How a nanobody's side chains meet the repair protein UvrC, one mutation at a time

The residue that stands out on this target is a proline at the very end of the chain shown, a greasy, rigid knob that several nanobody side chains gather around. The target is Excinuclease ABC subunit C (UvrC), from the Bacteroidota/Chlorobiota group, and the sequence may cover only one domain of it. UvrC is part of bacterial nucleotide excision DNA repair. The binder is a nanobody. Every structure and outcome here comes from computation; nothing was measured in a lab.

Target: MNYFTYIIQSESTEKLYIGQTNNIQNRLLQHNSDISLSTKNKGPWKILFVKGFESRTEAILPEKKLKAFKNKQRILRWIELNSP

Starting nanobody: EVQLVESGGGLVQTGGSLRLSCTASGSIASALLMGWYRQVPGTQYELVAGITRGPGTLYEDSVKGRFTISRDNAKNTLYLQMNSLKPEDTGMYYCAGDMYILRGSSWGQGTQVTVSS

That proline is Pro84, touched in the starting model by the binder's Tyr45, Tyr94 and Trp107. Next to it runs a strand from Lys46 to Phe53, which meets Leu32 and Leu33 of CDR1 and Asp98 of CDR3. CDR2 reaches Phe4, Gln25 and a helix bearing Ile24 and Leu28. Two charged target residues, Lys51 and Glu54, sit along the same edge. The starting nanobody is the first parent, and each variant is compared with the parent of its moment.

The first variant is D98F + Y100F, both in CDR3. In the parent, Asp98 forms a salt bridge with target Lys51 and its side chain hydrogen-bonds to the backbone of Gly52, while Tyr100 packs against Glu54. The variant ranks lower, and the parent stays. The model gives no reliable placement, so there are no new contacts to read. One likely factor is that phenylalanine has no charge to offer Lys51, though the pair can't be separated.

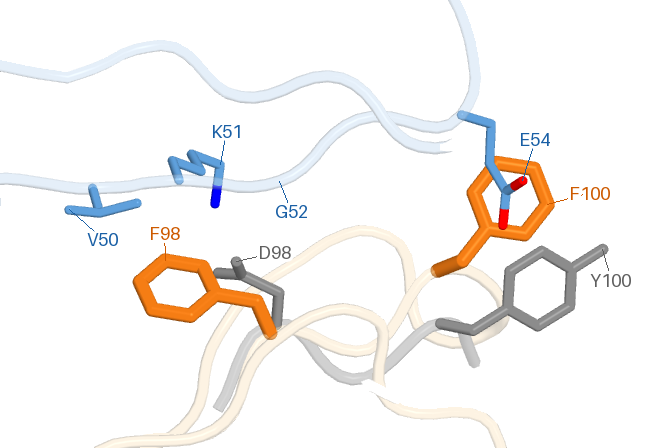
D98F and Y100F laid onto the parent's pose near target Val50, Lys51, Gly52 and Glu54, with old side chains gray, new ones orange and target residues blue. Only one of the repeated predictions is pictured each time, with dashes for its possible hydrogen bonds; the text follows the consensus of the predictions, so the two can differ.

G56H + G104Y + S105A touches CDR2 and CDR3 together. Gly56 only grazes target Gln25, and neither Gly104 nor Ser105 holds a steady contact. The prediction puts this variant behind, so the parent is kept. Its pose is uncertain too; two glycines giving way to bulky rings may be hard to accommodate, but no single mutation can be blamed.

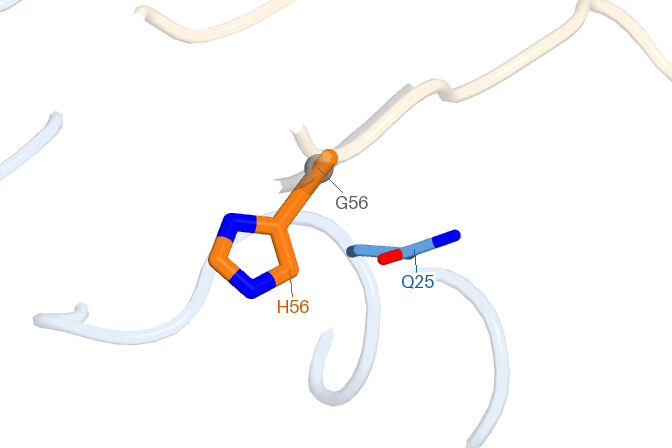
G56H laid onto the parent's pose beside target Gln25.

D98S tests the Asp98 position alone, where the parent has its salt bridge to Lys51 and its hydrogen bond to the Gly52 backbone. Predicted binding is weaker, and the parent carries on. The new contacts can't be trusted, but serine is polar without being charged, so losing the attraction to Lys51 is a reasonable inference.

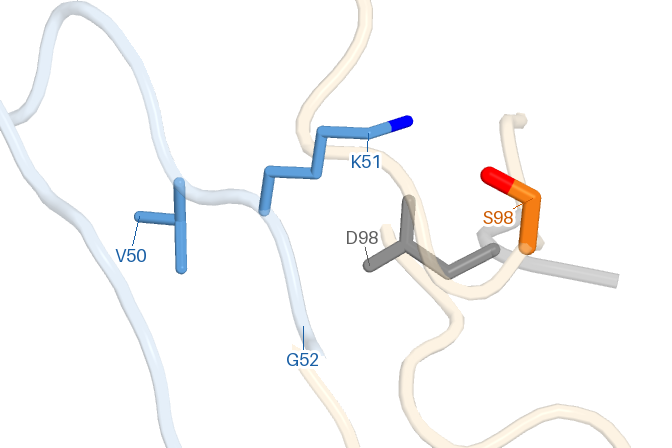
D98S laid onto the parent's pose near target Val50, Lys51 and Gly52.

L33P + L58I + Y100F spans all three loops. Leu33 packs on target Val50, Leu58 on Ile24 and Leu28, and Tyr100 on Glu54. The variant underperforms in silico and is dropped. With no dependable pose, the best guess is that proline's stiff backbone disturbs CDR1, but the other two mutations could share the cost.

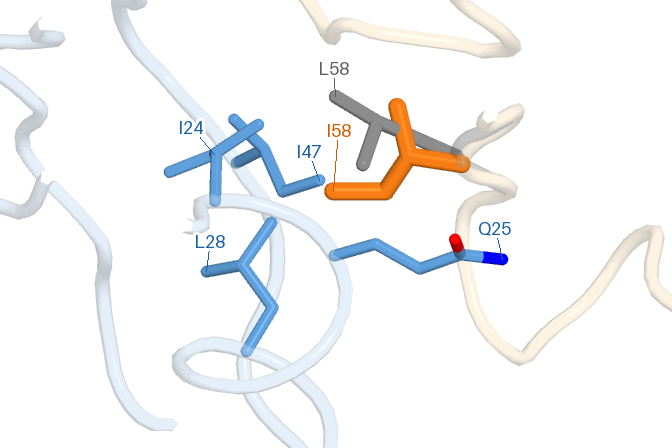
L58I laid onto the parent's pose near target Ile24, Gln25, Leu28 and Ile47.

R53E + D98V changes two charged residues. Arg53, in CDR2, hydrogen-bonds to target Asn2 and forms a salt bridge with Glu54; Asp98 holds Lys51 and Gly52 as before. By the score this one is inferior, and the parent is unchanged. The binding pose is again unclear. Glutamate at 53 would bring a negative charge toward a negative Glu54, and valine gives Lys51 no charge, so either change may hurt.

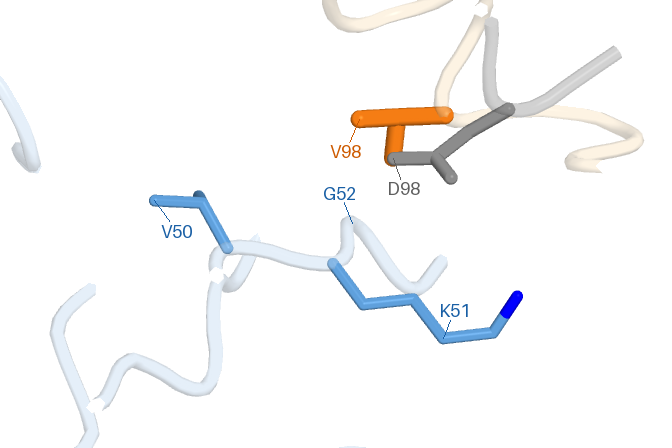
D98V laid onto the parent's pose near target Val50, Lys51 and Gly52.

D98E keeps the negative charge at 98 but lengthens the side chain. The aspartate it replaces makes the Lys51 salt bridge and the hydrogen bond to the Gly52 backbone. The variant ranks below the parent, which stays in place. Its pose isn't settled, yet the result suggests that charge alone isn't enough here and that the shorter side chain may fit better.

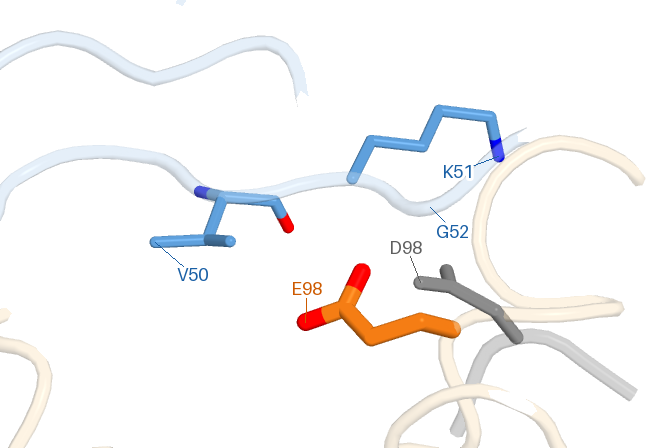
D98E laid onto the parent's pose near target Val50, Lys51 and Gly52.

T52Y sits in CDR2, where Thr52 packs against target Phe4. Computed binding is weaker with tyrosine, so the parent holds. No confident contacts come out of the model; tyrosine is much larger than threonine, and there may simply be too little room for it.

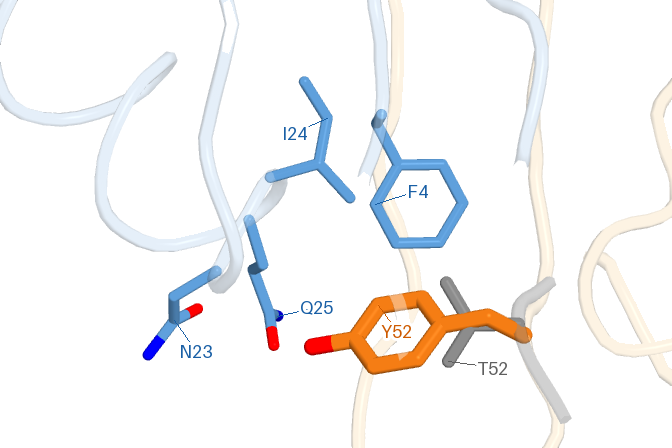
T52Y laid onto the parent's pose near target Phe4, Asn23, Ile24 and Gln25.

L33T + T57Y pairs CDR1 with CDR2. Leu33 packs on target Val50, and the backbone of Thr57 hydrogen-bonds to Gln25. This variant comes out behind in the prediction, and the parent remains. The placement is unreliable. Threonine is smaller and less greasy than leucine, which may suit Val50 less well, but the tyrosine could matter just as much.

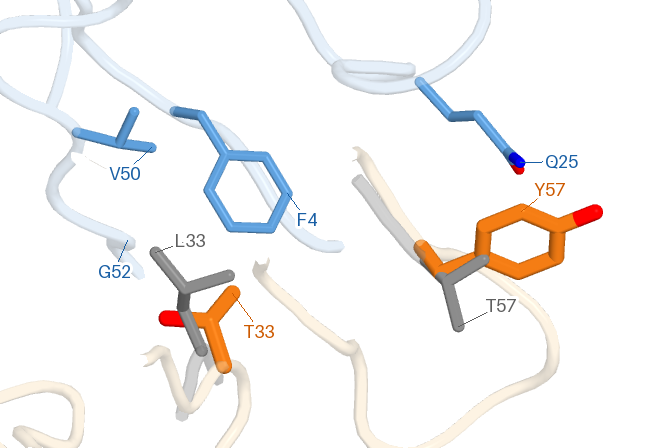
L33T and T57Y laid onto the parent's pose near target Phe4, Gln25, Val50 and Gly52.

G56S + T57L works on neighboring CDR2 residues. Gly56 barely reaches target Gln25, and Thr57 bonds to that same residue through its backbone. The variant outperforms the parent in silico and becomes the new parent. Ser56 now packs on Gln25, and Leu57 keeps the backbone hydrogen bond. The added side chain at 56 may help, though the two mutations aren't tested apart.

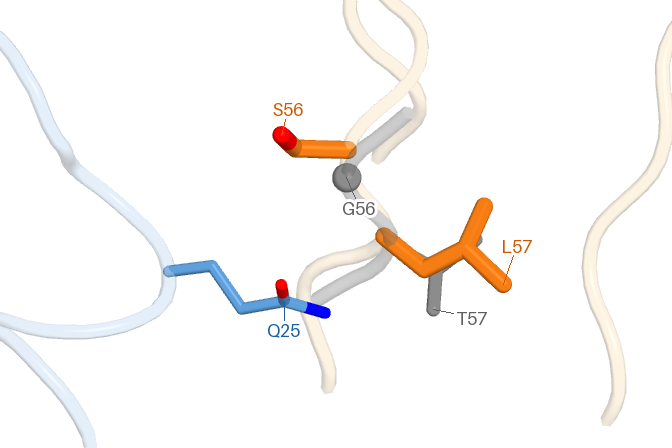
T57L and G56S beside target Gln25.

P55G + M99S + I101R changes one CDR2 residue and two CDR3 residues, none with a steady contact on the target. The variant ranks higher and is carried forward. The three new residues don't touch the target steadily either. Elsewhere, Ala96 gains packing on Pro84 while Tyr45 and Tyr94 lose theirs, along with Tyr45's hydrogen bond to the Pro84 backbone. These contacts don't explain the gain.

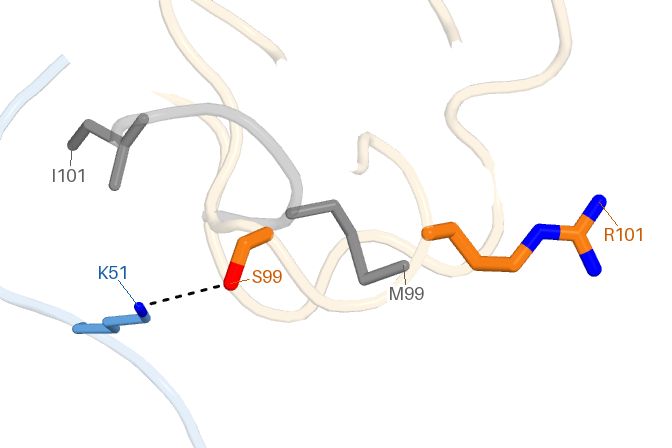
I101R and M99S near target Lys51, with the old binder laid onto the new pose.

L33F + S105N returns to CDR1 and CDR3. Leu33 packs on target Val50; Ser105 has no steady contact. The variant is superior by the score and takes over as the parent. Phe33 now packs on both Phe4 and Val50, Asn105 pairs backbone to backbone with Ser83, and Tyr37 gains a hydrogen bond to the Val50 backbone, while Leu47 lets go of Val50. A larger aromatic ring between two greasy residues is a plausible source of the gain, but the mutations came together.

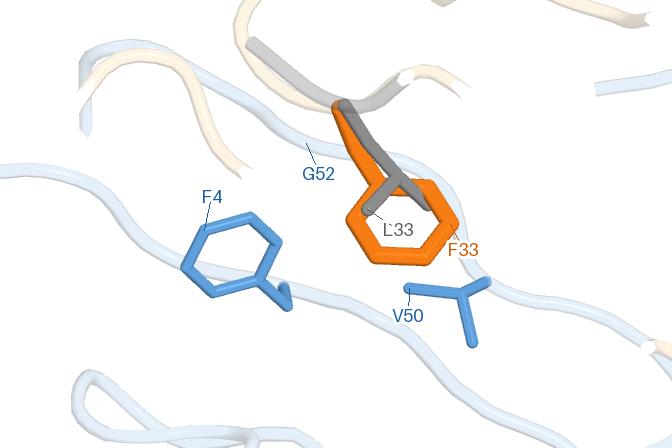
L33F near target Phe4, Val50 and Gly52.

L32S + N105L starts from that parent, where Leu32 of CDR1 packs on target Gly52, Phe53 and Glu54, and Asn105 has its backbone pairing with Ser83. The variant ranks far lower and is set aside. Ser32 now packs only on Asn2, and Leu105 shifts to Phe49 and Lys51. Tyr45, Arg53 and Ser56 pick up contacts with Pro84, Asn2 and Gln25, without rescuing the prediction. Losing greasy surface against Phe53 is one likely cost.

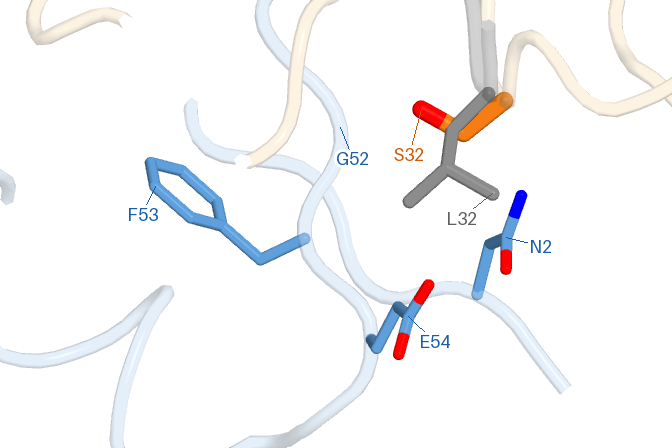
L32S near target Asn2, Gly52, Phe53 and Glu54.

L58Y is a single CDR2 mutation; Leu58 packs on target Ile24, Gln25 and Leu28. It is far inferior by the score, and the parent stands. Tyr58 keeps Gln25 and Leu28 and adds Ile47, but loses Ile24, which Phe33 picks up instead. The backbone bond from Leu57 to Gln25 also disappears. The bulkier, more polar tyrosine probably disturbs its surroundings.

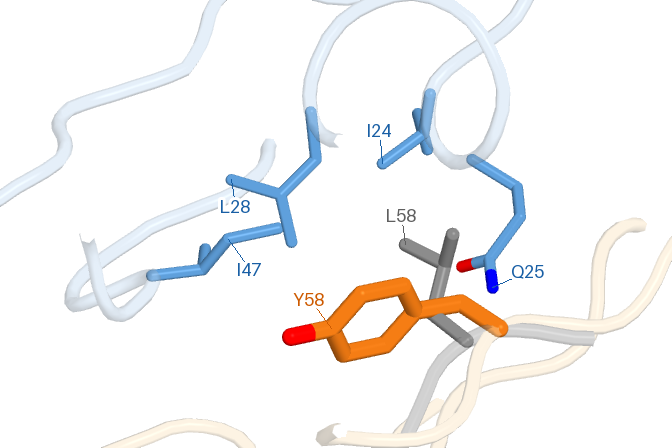
L58Y near target Ile24, Gln25, Leu28 and Ile47.

L32V + F33P + G97Y combines two CDR1 mutations with one in CDR3. Leu32 covers target Gly52, Phe53 and Glu54, Phe33 covers Phe4 and Val50, and Gly97 just brushes Pro84. Predicted binding is much weaker, so the parent is retained. The model can't place the variant with confidence. Proline has no aromatic ring to replace Phe33's, but the blame can't be divided.

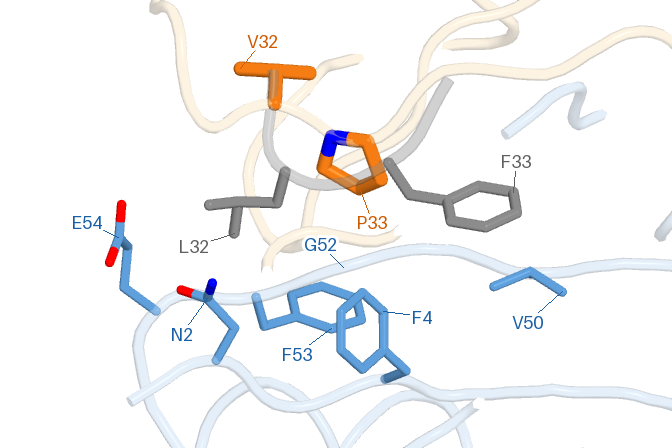
L32V and F33P laid onto the parent's pose near target Asn2, Phe4, Val50, Gly52, Phe53 and Glu54.

R53S + N105T alters Arg53, in a salt bridge with target Glu54, and Asn105, paired through its backbone with Ser83. The variant falls behind in the prediction, and the parent is kept. Ser53 hydrogen-bonds to Asn2 and Thr105 to Lys51. Tyr45 regains Pro84 and adds Ser83, while Tyr37 and Ala96 lose Pro84. Serine can't replace arginine's positive charge opposite Glu54, a likely part of the loss.

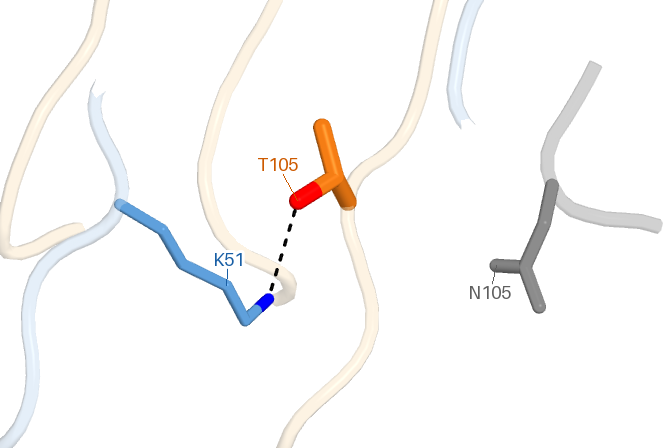
N105T near target Lys51, with the old binder laid onto the new pose.

F33H + T52D + G97E replaces Phe33, which packs on target Phe4 and Val50; Thr52, which also packs on Phe4; and Gly97, which hardly meets Pro84. The variant ranks far below the parent, which continues. Its pose can't be relied on. All three replacements are more polar, an apparent mismatch for a greasy patch, but their effects can't be told apart.

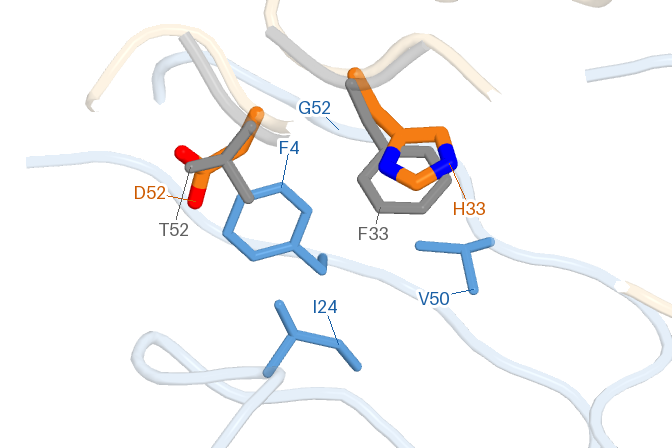
F33H and T52D laid onto the parent's pose near target Phe4, Ile24, Val50 and Gly52.

Y100K is a single CDR3 mutation. In this parent, Tyr100 no longer has a steady contact with the target. The variant comes out ahead and becomes the parent. Lys100 packs on target Glu54 and forms a salt bridge with it, so the attraction between opposite charges is the likely reason.

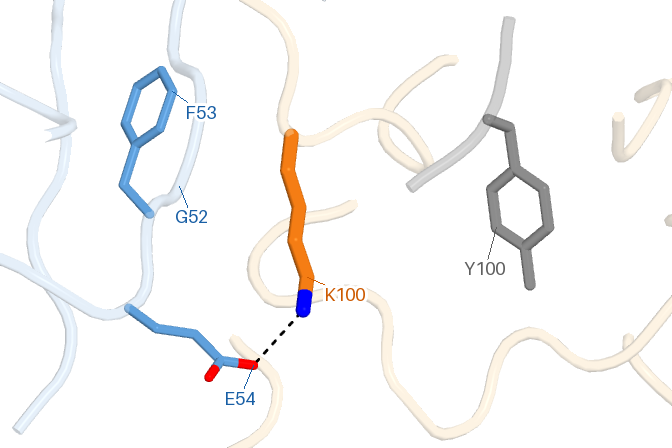
Y100K near target Gly52, Phe53 and Glu54, with the old binder laid onto the new pose.

L32S + L102I removes Leu32 from its place on target Gly52, Phe53 and Glu54, and swaps Leu102, which has no steady contact. The variant performs far worse in silico, leaving the parent as it was. Ser32 hydrogen-bonds to Asn2 and packs only on Gly52; Ile102 still touches nothing steadily. Tyr37, Tyr45 and Trp107 also lose contacts with Val50, Glu80 and Ile79. Less greasy cover over Phe53 again seems a fair inference.

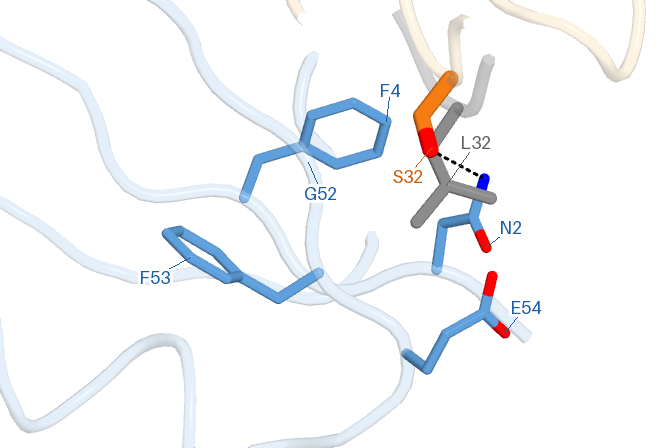
L32S near target Asn2, Phe4, Gly52, Phe53 and Glu54.

That leaves the Y100K variant as the overall best. It carries L33F, P55G, G56S, T57L, M99S, Y100K, I101R and S105N, and it ranks far higher than the starting nanobody.

Final nanobody: EVQLVESGGGLVQTGGSLRLSCTASGSIASALFMGWYRQVPGTQYELVAGITRGGSLLYEDSVKGRFTISRDNAKNTLYLQMNSLKPEDTGMYYCAGDSKRLRGNSWGQGTQVTVSS

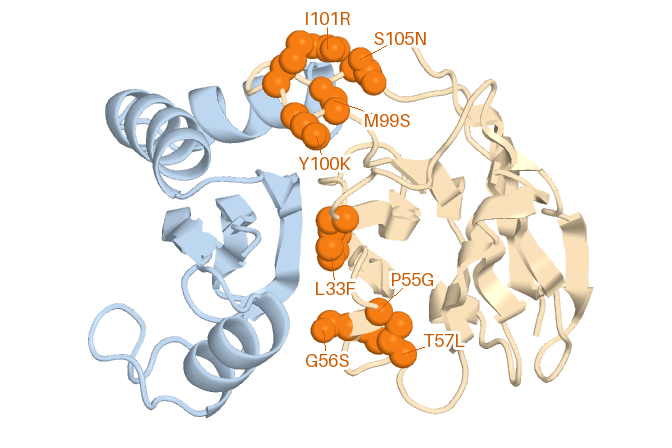
The whole final complex, with the target pale blue, the binder pale orange and the side chains that differ from the start shown as orange spheres.

So what does this target want from a binder? The predictions favor a greasy CDR1. Position 32 does best as leucine over Gly52, Phe53 and Glu54: serine falls far behind twice and valine once, always alongside other mutations. Position 33 favors phenylalanine against Phe4 and Val50, while proline, threonine and histidine all sit in losing combinations.

In CDR2, keep threonine at 52, because tyrosine alone is worse, and leucine at 58, because tyrosine alone is far worse. A small serine at 56 and leucine at 57 look favorable as a pair. Arginine at 53 suits Glu54, though its replacements were never tested alone.

In CDR3, lysine at 100 is the clearest single gain, since it answers Glu54 with the opposite charge. Aspartate at 98 is preferred over serine and glutamate, each tested alone in the starting nanobody; its Lys51 contact isn't among the confident ones in the final model, so its role there is less certain. Asparagine at 105 is worth keeping for its backbone pairing with Ser83, and glycine at 97 is the safer choice, both with the doubt that comes from combined mutations.

The framework matters too: Tyr37, Ala96 just inside CDR3, and Trp107 gather around Pro84, and Glu46 pairs with Lys46. What the predictions advise against is polar or shrunken side chains facing Phe4, Val50 and Phe53, bulk forced into positions 52 and 58, and negative charge brought toward Glu54.